Biochemist: The target is a helix-turn-helix type 11 domain-containing protein from Clostridia.

Target sequence: MRRQHWPKRDPIKNYFPLPNEIYDLKLSHGAIAVYSYLLRREDRKTYQCLLSYREIGESVGMCVTTVRKYVAELEERSLIRTERTTVTNKDGRKQNGRLRYYILPIQMSINQYYERQMDMADLALEQQKVKQRMDALERKEGANYVDANS

Starting minibinder: SEFLRNLQDYNQRDDRQHDLHQERRAAGSGMSPERAREIEEELDAIARALSRILRRLRELMAQ

Folding the sequences together gives this model.
């Protein structure tokens, strides 16, 4: 069997970077798909993009309700900020426009994630201390109770 | 807005940080000691600025 020589990776003009850290945040798979699409659409001059939920869903294969859920997850995880926009129709009346998305520095979400992990570890330690006290009290009361019933 | 100015500032400094790392990588051991010191000083200043801006962005998000 002949070994095939693969060409070197060319400088690719049709790609966008995805932070390696996105997979360290324990996001839902759909949230990562939506986030990746937002990165693809981000304007590098303004650091924002303008999209409807429908536009996102058509591109990533999700219904509007599912897109809304994952956008909410991304906002709660400090990966994006959204802003409502308005447009003026030809009659001079304002209408709801597409959402504006700001992609936040990923370090903000990373810091939030590890801060929460530290808080959970602290809580678990306190719960373990409480359990150890309760177990010790139950051993004393169990021993006294057994003696009283004997 | 203050939020947008800080976001843009962060991203511009982050891009500059990336560019300086690439310059150092491309030069390897061939970089002059003077240029190497200049890059280290600028990278230190960028790191402090990024930390400050990130804190400000977090404050603005909490308002």
């Amino acid at each position: 069997m002949r070994r095939q020589h693969w060409p070197k990776r060319d400088p690719i003009k049709n790609y966008f970077p995805l932070p390696n850290e996105i997979y360290d945040l324990k996001l839902s798979h759909g949230a990562i798909a939506v986030y990746s699409y937002l990165l693809r659409r981000e304007d590098r001059k303004t650091y924002q993009c303008l999209l409807s939920y429908r536009e996102i869903g058509e591109s990533v294969g999700m219904c509007v309700t599912t897109v809304r859920k994952y956008v909410a997850e991304l906002e709660e995880r400090s990966l994006i900020r959204t802003e409502r926009t308005t447009v003026t129709n030809k009659d001079g009346r304002k209408q709801n426009g597409r959402l504006r998305y700001y992609i936040l520095p990923i370090q903000m979400s990373i810091n939030q994630y590890y801060e929460r992990q530290m808080d959970m570890a602290d809580l678990a330690l306190e719960q373990q201390k409480v359990k150890q006290r309760m177990d010790a009290l139950e051993r004393k009361e169990g021993a006294n109770y057994v003696d009283a019933n004997s | 807005s203050e939020f947008l100015r800080n976001l843009q500032d962060y991203n511009q400094r982050d891009d500059r940080q990336h560019d300086l790392h690439q310059e150092r990588r491309a030069a390897g051991s061939g970089m002059s000691p003077e240029r190497a010191r200049e890059i280290e000083e600028e990278l230190d200043a960028i790191a402090r600025a990024l930390s400050r801006i990130l804190r400000r962005l977090r404050e603005l998000m909490a308002q």

Structural biologist: Every structure and binding outcome here is computed, not measured.

Biochemist: The first step puts p.Phe3His, p.Asp15Arg and p.Met61Tyr into the starting binder, our template. What happens?

Structural biologist: The combination is predicted to be severely damaging. In the template's first helix, Phe3 lies against the target's Arg81, Tyr102 and Leu104, and Asp15 grazes its Tyr47. Met61, in the second helix, also meets the target's Leu104. The variant has no reliable placement, so its contacts cannot be read, and the template stays.

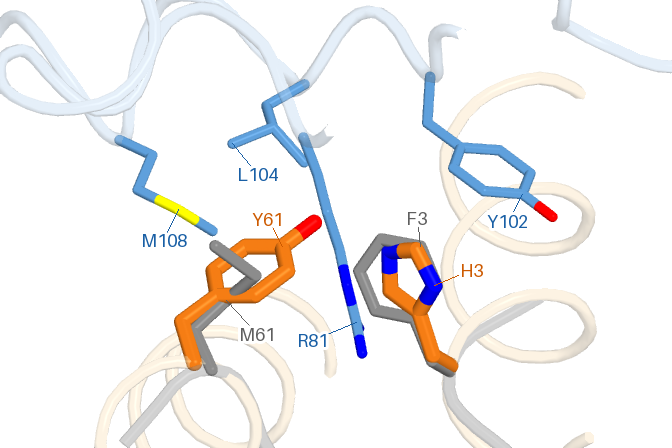
Binder p.Met61Tyr and p.Phe3His are overlaid on the template's pose, with old side chains gray, new ones orange, and target Arg81, Tyr102, Leu104 and Met108 blue. Throughout, dashed lines are the polar contacts of just the one model drawn; the text counts only contacts that most of the models share.

Biochemist: What about p.Gln8Ile, p.Asp14Glu and p.Ser51Pro?

Structural biologist: They are predicted to be tolerated, with no real change, so the template stands. Ile8 rests on the target's Tyr47 as Gln8 does. Binder positions 14 and 51 make no lasting target contact before or after, which may explain why even a helical proline passes.

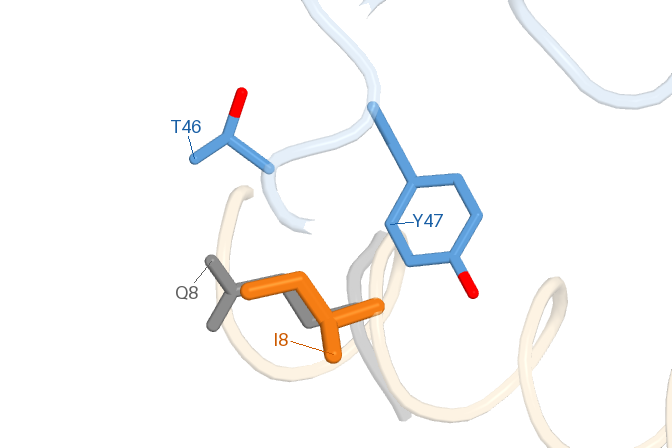
Binder p.Gln8Ile is shown beside target Thr46 and Tyr47.

Biochemist: And p.Leu4Val, p.Gln8Ile and p.Leu57Ile?

Structural biologist: These too are predicted to be tolerated, and are not adopted. Val4 keeps the contact with the target's Tyr102, Ile57 keeps its Pro105 and Met108, and Ile8 reaches its Thr46 as well as Tyr47. Similar nonpolar side chains seem to do much the same work here.

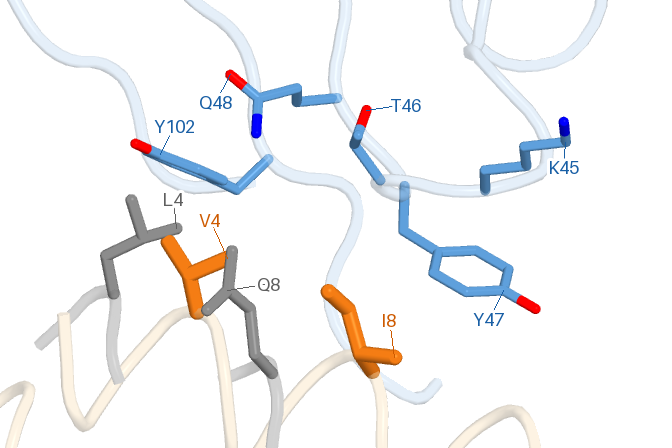
Binder p.Gln8Ile and p.Leu4Val appear with target Thr46, Tyr47 and Tyr102.

Biochemist: How do p.Leu7Lys, p.Leu54Trp and p.Arg58Tyr fare?

Structural biologist: The step is predicted to be highly damaging, and the binder's position becomes uncertain. In the template, Leu7 touches the target's Tyr102 and Pro105, Leu54 covers its Pro105, Gln107 and Met108, and Arg58 forms a salt bridge with its Glu115. Charge at position 7 or bulk at 54 could disturb that largely nonpolar fit.

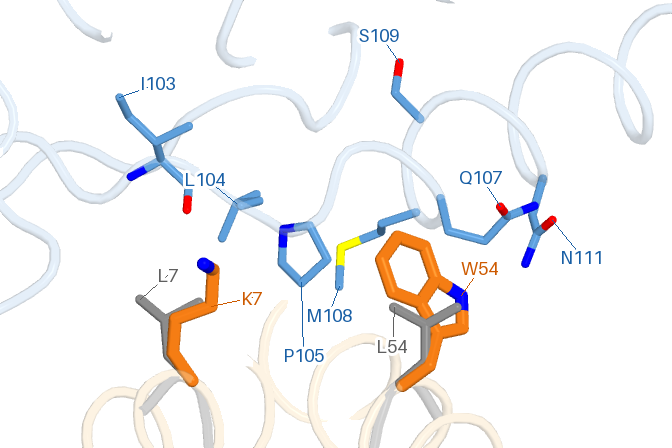
Binder p.Leu7Lys and p.Leu54Trp are overlaid on the template's pose near target Pro105, Gln107 and Met108.

Biochemist: Next come p.Gln8Trp, p.Gln12Glu and p.Met61Pro.

Structural biologist: Together they are predicted to be damaging. Trp8 retains the target's Tyr47, but Glu12 loses Gln12's faint contact with it. Pro61 gives up the target's Leu104 and only brushes its Arg81. Proline shortens the side chain and disfavors a helix, perhaps outweighing gains such as a hydrogen bond from the binder's Leu57 backbone to that arginine.

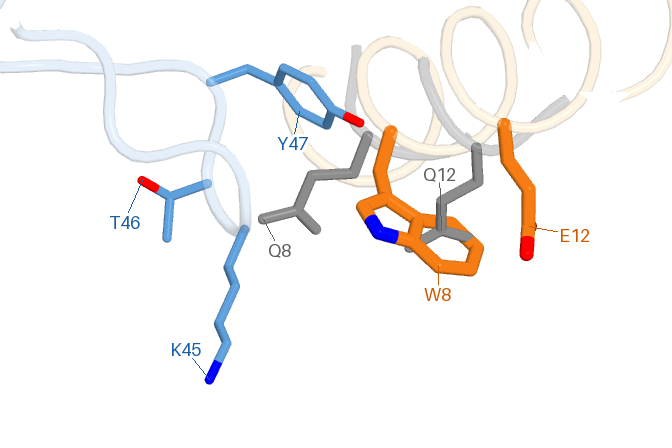
Binder p.Gln8Trp and p.Gln12Glu are drawn with target Lys45, Thr46 and Tyr47.

Biochemist: What follows from p.Phe3His, p.Leu7Phe and p.Gln12Ile?

Structural biologist: That set is predicted to be severely damaging, with no dependable bound arrangement. Phe3 and Leu7 both lean on the target's Tyr102 in the template, whereas Gln12 is peripheral. Both variants with the smaller, more polar His3 fare badly, but other substitutions accompany it each time.

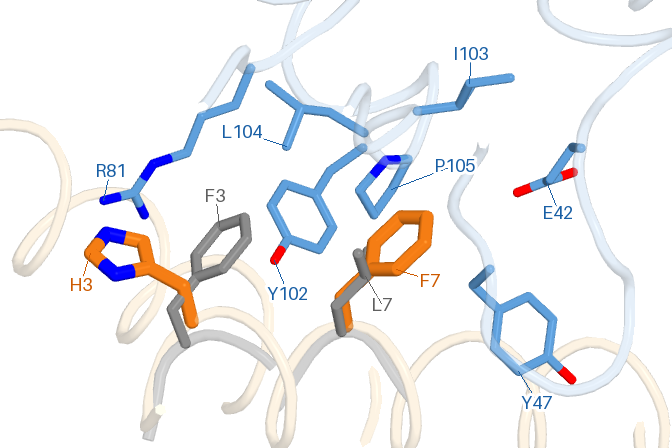
Binder p.Leu7Phe and p.Phe3His are superposed on the template's pose beside target Arg81, Tyr102, Leu104 and Pro105.

Biochemist: Then p.Asp15Asn, p.Leu57Val and p.Arg58Asp?

Structural biologist: The result is predicted to be damaging. Asn15 loses a light touch on the target's Tyr47, and the shorter Val57 keeps its Met108 but not Pro105. Asp58 cannot pair with the target's like-charged Glu115 and only skims its Met108. The binder's Leu4 also leaves the target's Tyr102, so the cost may be spread across both helices.

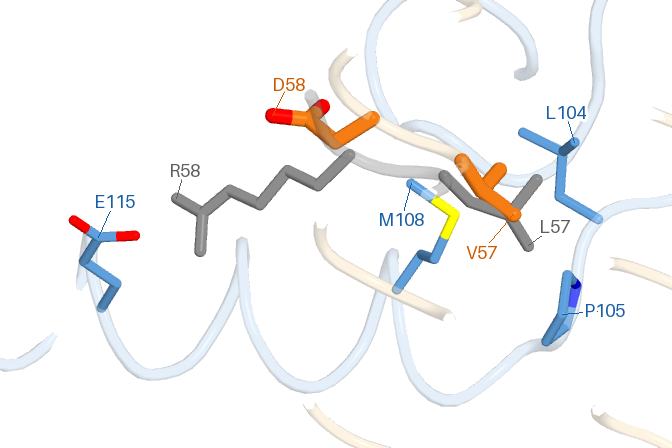
Binder p.Leu57Val and p.Arg58Asp are shown with target Pro105, Met108 and Glu115.

Biochemist: What do p.Phe3Trp, p.Tyr10Trp and p.Arg58Gln do?

Structural biologist: They are predicted to be advantageous, and this variant becomes the template. Trp3 holds the target's Arg81 and Tyr102, while the binder's Leu7 picks up the Leu104 contact that position 3 gives up. Trp10 follows tyrosine onto the target's Pro105. Gln58 exchanges the salt bridge for contact with the target's Met108, so that bridge appears dispensable.

The binder's Gln8 loosens from the target's Tyr47, but Asp15 now lies against that residue, hydrogen bonds to it and pairs with the target's Arg44. Broad indole rings plausibly suit the arginine, tyrosine and proline surfaces, though no single substitution can take the credit.

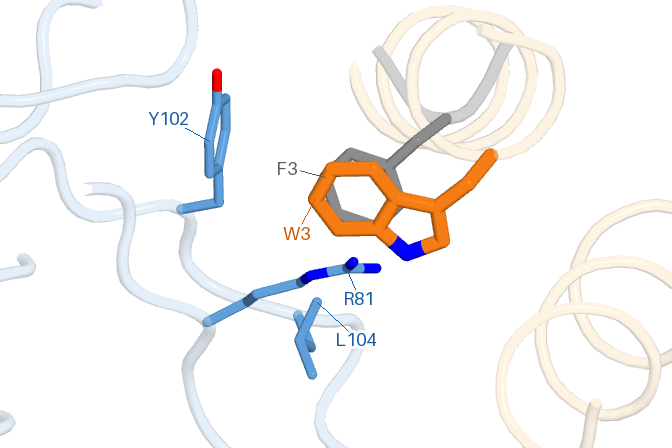
Binder p.Phe3Trp is shown with target Arg81, Tyr102 and Leu104.

Biochemist: On that template, what about p.Trp3Glu, p.Asp15Thr and p.Leu57Tyr?

Structural biologist: These are predicted to be strongly damaging, leaving the complex poorly defined. Glu3 removes the ring lying on the target's Arg81 and Tyr102, and Thr15 lacks the charge to pair with its Arg44. Tyr57 adds bulk where leucine meets the target's Pro105 and Met108. Any of these could contribute.

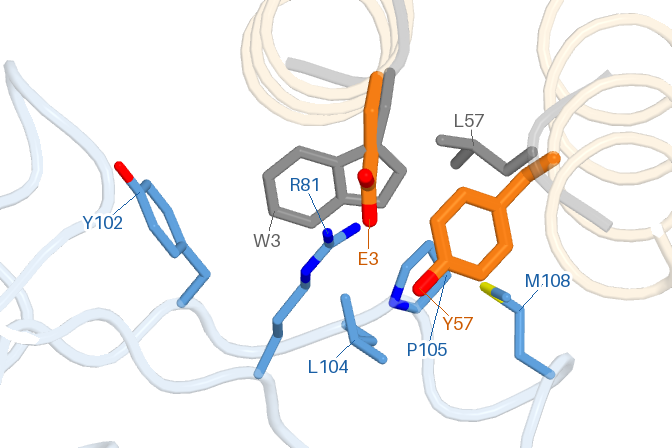
Binder p.Trp3Glu and p.Leu57Tyr are overlaid on the template's pose near target Arg81, Tyr102, Pro105 and Met108.

Biochemist: And p.Trp10Glu, p.Gln58Glu and p.Met61Lys?

Structural biologist: Again the step is predicted to be highly damaging, without a trustworthy placement. In the template, Trp10 covers the target's Pro105, Gln58 its Met108, and Met61 its Arg81, Leu104 and Met108. All three become charged, and shielding charges from water against a mostly nonpolar surface is probably costly.

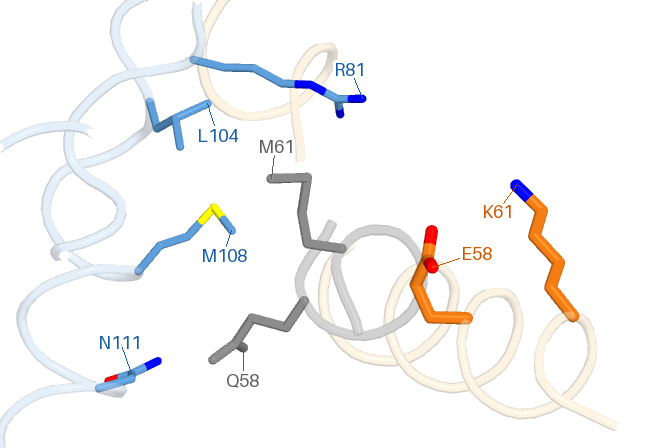
Binder p.Met61Lys and p.Gln58Glu are superposed on the template's pose with target Arg81, Leu104 and Met108.

Biochemist: How about p.Trp3Phe, p.Leu4Thr and p.Asn11Phe?

Structural biologist: This trio is predicted to be damaging. Phe3 keeps the target's Arg81 and Tyr102, but Thr4 has little of leucine's hold on that tyrosine. Phe11 keeps the target's Tyr47 and adds its Pro105. Meanwhile the binder's Leu7 loses the target's Leu104, Gln12 loses its Tyr47, and Asp15 loses the salt bridge. A local gain may come at the expense of the whole helix's fit.

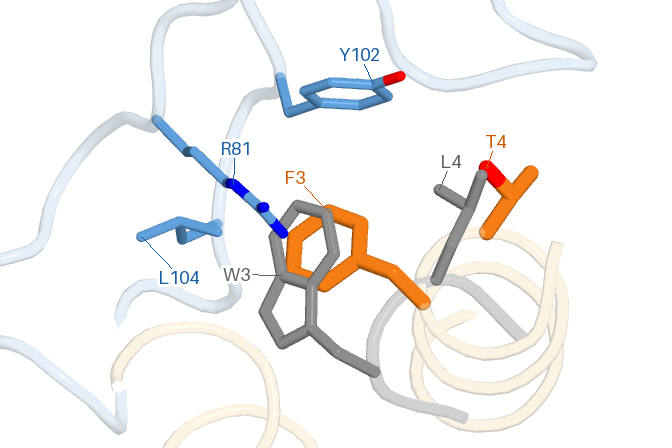
Binder p.Trp3Phe and p.Leu4Thr appear beside target Arg81, Tyr102 and Leu104.

Biochemist: What comes of p.Leu7Arg, p.Asn11Trp and p.Gln58Ser?

Structural biologist: They are predicted to be severely damaging, and no clear binding mode emerges. Arg7 puts a charge where leucine meets the target's Tyr102, Leu104 and Pro105, echoing the lysine variant. Trp11 might also crowd the target's Tyr47, and Ser58 may be too short to reach its Met108.

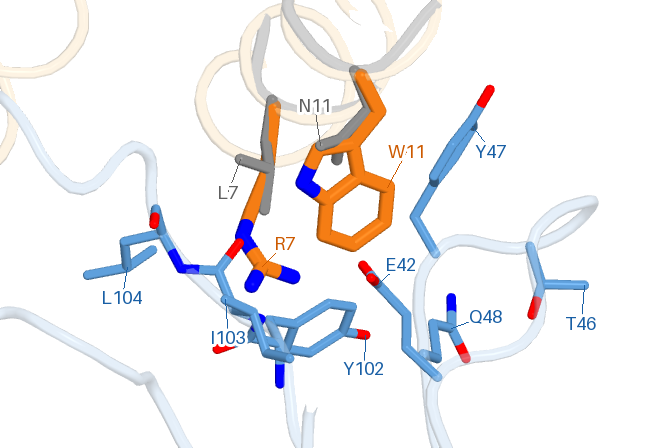
Binder p.Leu7Arg and p.Asn11Trp are overlaid on the template's pose near target Tyr47, Tyr102 and Leu104.

Biochemist: And p.Trp3Phe, p.Leu7Asn and p.Trp10Tyr?

Structural biologist: The combination is predicted to be strongly damaging, with the binder's location unresolved. Phe3 and Tyr10 restore starting residues that can contact the target, so suspicion falls on Asn7. Its short, polar side chain seems a poor replacement for leucine against the target's Tyr102, Leu104 and Pro105.

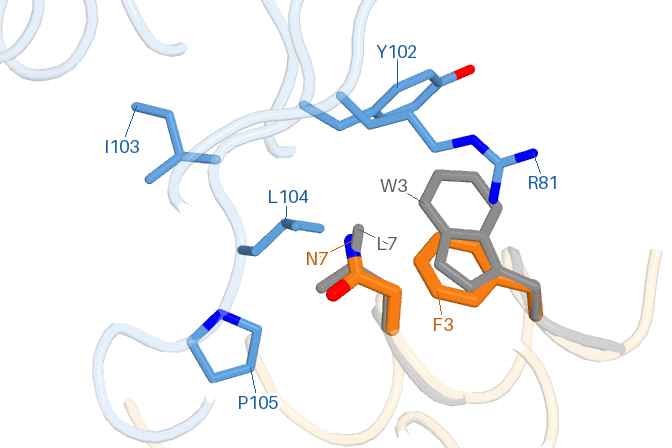
Binder p.Leu7Asn and p.Trp3Phe are superposed on the template's pose beside target Arg81, Tyr102, Leu104 and Pro105.

Biochemist: What about p.Leu4Ala, p.Leu54Glu and p.Leu57Ile?

Structural biologist: This step is predicted to be highly damaging. Ala4 loses the target's Tyr102, and Glu54 keeps its Gln107 but loses Met108. The binder's Asp15 also forfeits its salt bridge and hydrogen bond. Ile57 preserves leucine's contacts, so the lost nonpolar surface at positions 4 and 54 is the likelier cause.

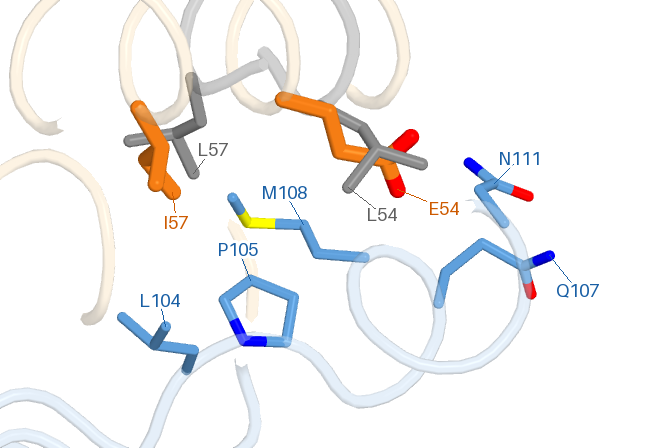
Binder p.Leu54Glu and p.Leu57Ile are drawn with target Pro105, Gln107 and Met108.

Biochemist: How do p.Leu7Tyr, p.Gln8Leu and p.Arg24Gln fare?

Structural biologist: Together they are predicted to be advantageous, and they are carried forward as the new template. Tyr7 gives up the target's Leu104 and Pro105, nestles among its Tyr47, Tyr102 and Ile103, and hydrogen bonds to the backbones of that Tyr47 and Ile103. The binder's Trp3 gains the target's Leu104, while Leu57 loses its Met108.

Leu8 only grazes the target and Gln24 makes no stable contact, so Tyr7 is the probable source of the gain, although it is not isolated. Its ring supplies nonpolar surface and its hydroxyl can satisfy backbone groups, which phenylalanine cannot do.

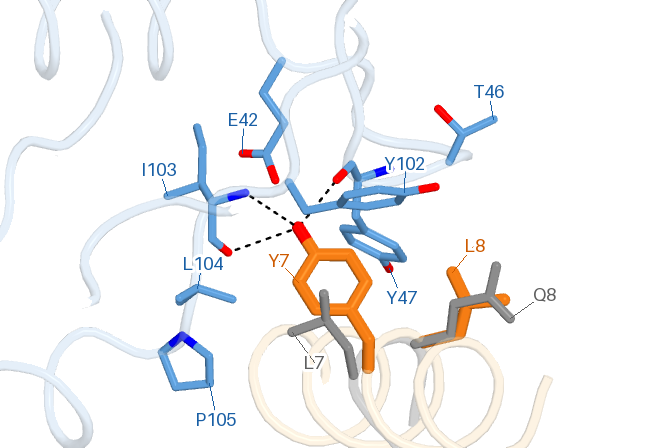
Binder p.Leu7Tyr and p.Gln8Leu are shown with target Thr46, Tyr47, Tyr102 and Ile103.

Biochemist: From there, what do p.Gln12Tyr, p.Asp15Glu and p.Leu57Ile do?

Structural biologist: They are predicted to be severely damaging. Tyr12 loses glutamine's contact with the target's Tyr47. Glu15 still hydrogen bonds to that residue but no longer pairs with the target's Arg44, suggesting that length matters as well as charge. Ile57 shifts from the target's Pro105 to its Met108. These modest changes do not fully explain so large a drop.

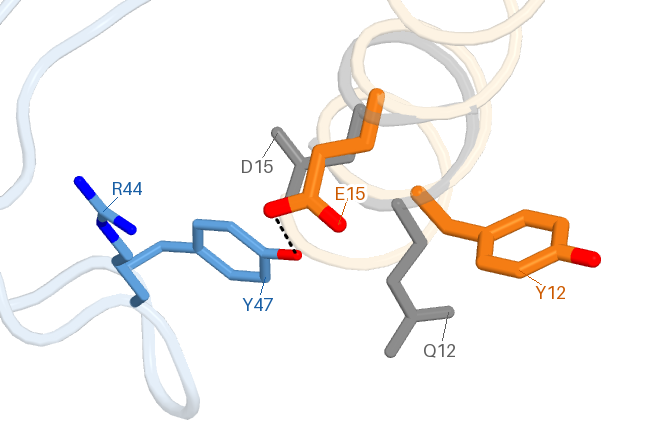
Binder p.Asp15Glu and p.Gln12Tyr appear beside target Arg44 and Tyr47.

Biochemist: And p.Tyr7Trp, p.Leu54Asp and p.Gln58Met?

Structural biologist: That set is predicted to be highly damaging, and its placement is unreliable. Trp7 is bulkier than tyrosine and lacks the hydroxyl suited to the target's backbone. Asp54 brings charge to leucine's site on the target's Pro105, Gln107 and Met108. Either could matter, and the effect of Met58 beside that methionine is unknown.

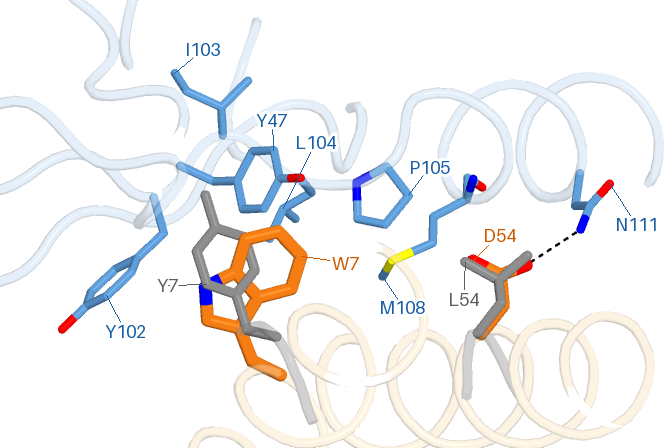
Binder p.Tyr7Trp and p.Leu54Asp are drawn with target Tyr47, Tyr102, Ile103, Pro105 and Met108.

Biochemist: What about p.Tyr7Trp with p.Gln12Leu and p.Asp15Tyr?

Structural biologist: These are also predicted to be strongly damaging, with no settled complex. All three replace residues that meet the target's Tyr47, and Tyr15 removes the charge facing its Arg44. A second poor result with Trp7 hints that a larger ring is no substitute for tyrosine, without proving it.

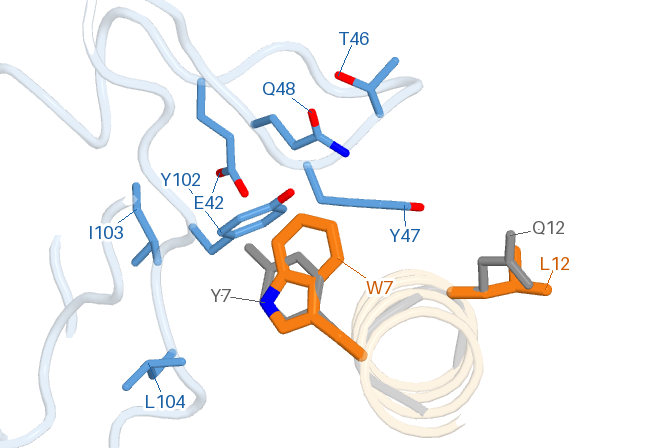
Binder p.Tyr7Trp and p.Gln12Leu are overlaid on the template's pose near target Tyr47, Tyr102 and Ile103.

Biochemist: And p.Asp15Gln, p.Leu57Arg and p.Gln58His?

Structural biologist: The step is predicted to be severely damaging, so the template stays. The variant cannot be placed with confidence. Gln15 cannot form the salt bridge, Arg57 introduces charge where leucine meets the target's Pro105, and His58 alters the side chain facing its Met108. Their separate effects are unknown.

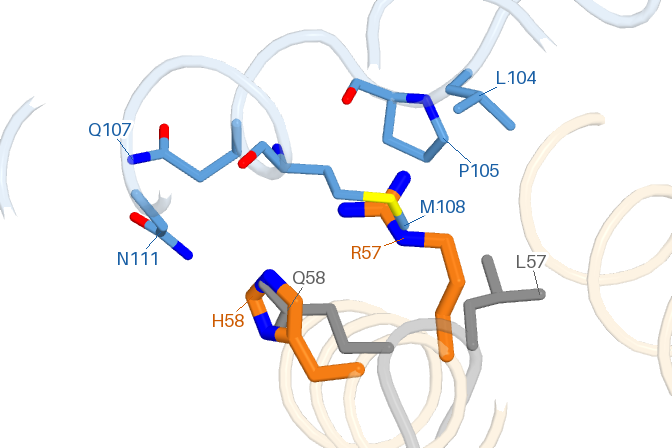
Binder p.Leu57Arg and p.Gln58His are superposed on the template's pose beside target Pro105, Gln107 and Met108.

Biochemist: Which design is best overall?

Structural biologist: The one carrying p.Phe3Trp, p.Leu7Tyr, p.Gln8Leu, p.Tyr10Trp, p.Arg24Gln and p.Arg58Gln. It is predicted to be far better than the starting binder, with a confidently modelled interface.

Final sequence: SEWLRNYLDWNQRDDRQHDLHQEQRAAGSGMSPERAREIEEELDAIARALSRILRRLQELMAQ

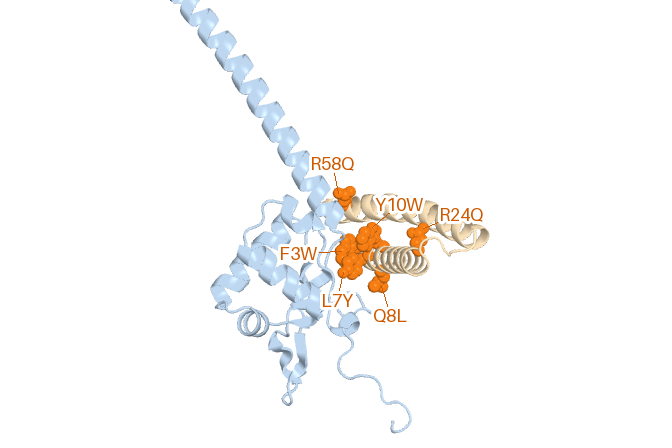
The final complex shows the target in pale blue and the binder in pale orange, with side chains that differ from the start as orange spheres.

Biochemist: What does this target want from a binder?

Structural biologist: On the first helix, the predictions favor aromatic residues: Trp3 against the target's Arg81, Tyr102 and Leu104, Trp10 on its Pro105, and Tyr7 hydrogen bonding to its Tyr47 and Ile103 backbones. They also favor an aliphatic residue such as Leu4 on the target's Tyr102, Asn11 and Gln12 along its Tyr47, and the short, acidic Asp15 paired with its Arg44.

On the second helix, they favor nonpolar Leu54, Leu57 and Met61, with neutral Gln58, over the target's surface around Leu104, Pro105 and Met108. Binder positions 8, 14, 24 and 51 appear more permissive.

Because the substitutions come in groups, individual preferences remain inferences. With that caution, the predictions favor avoiding charge at binder positions 3, 7, 10, 54, 57 and 61, small side chains at 4, proline at 61, and replacements for Tyr7 or Asp15.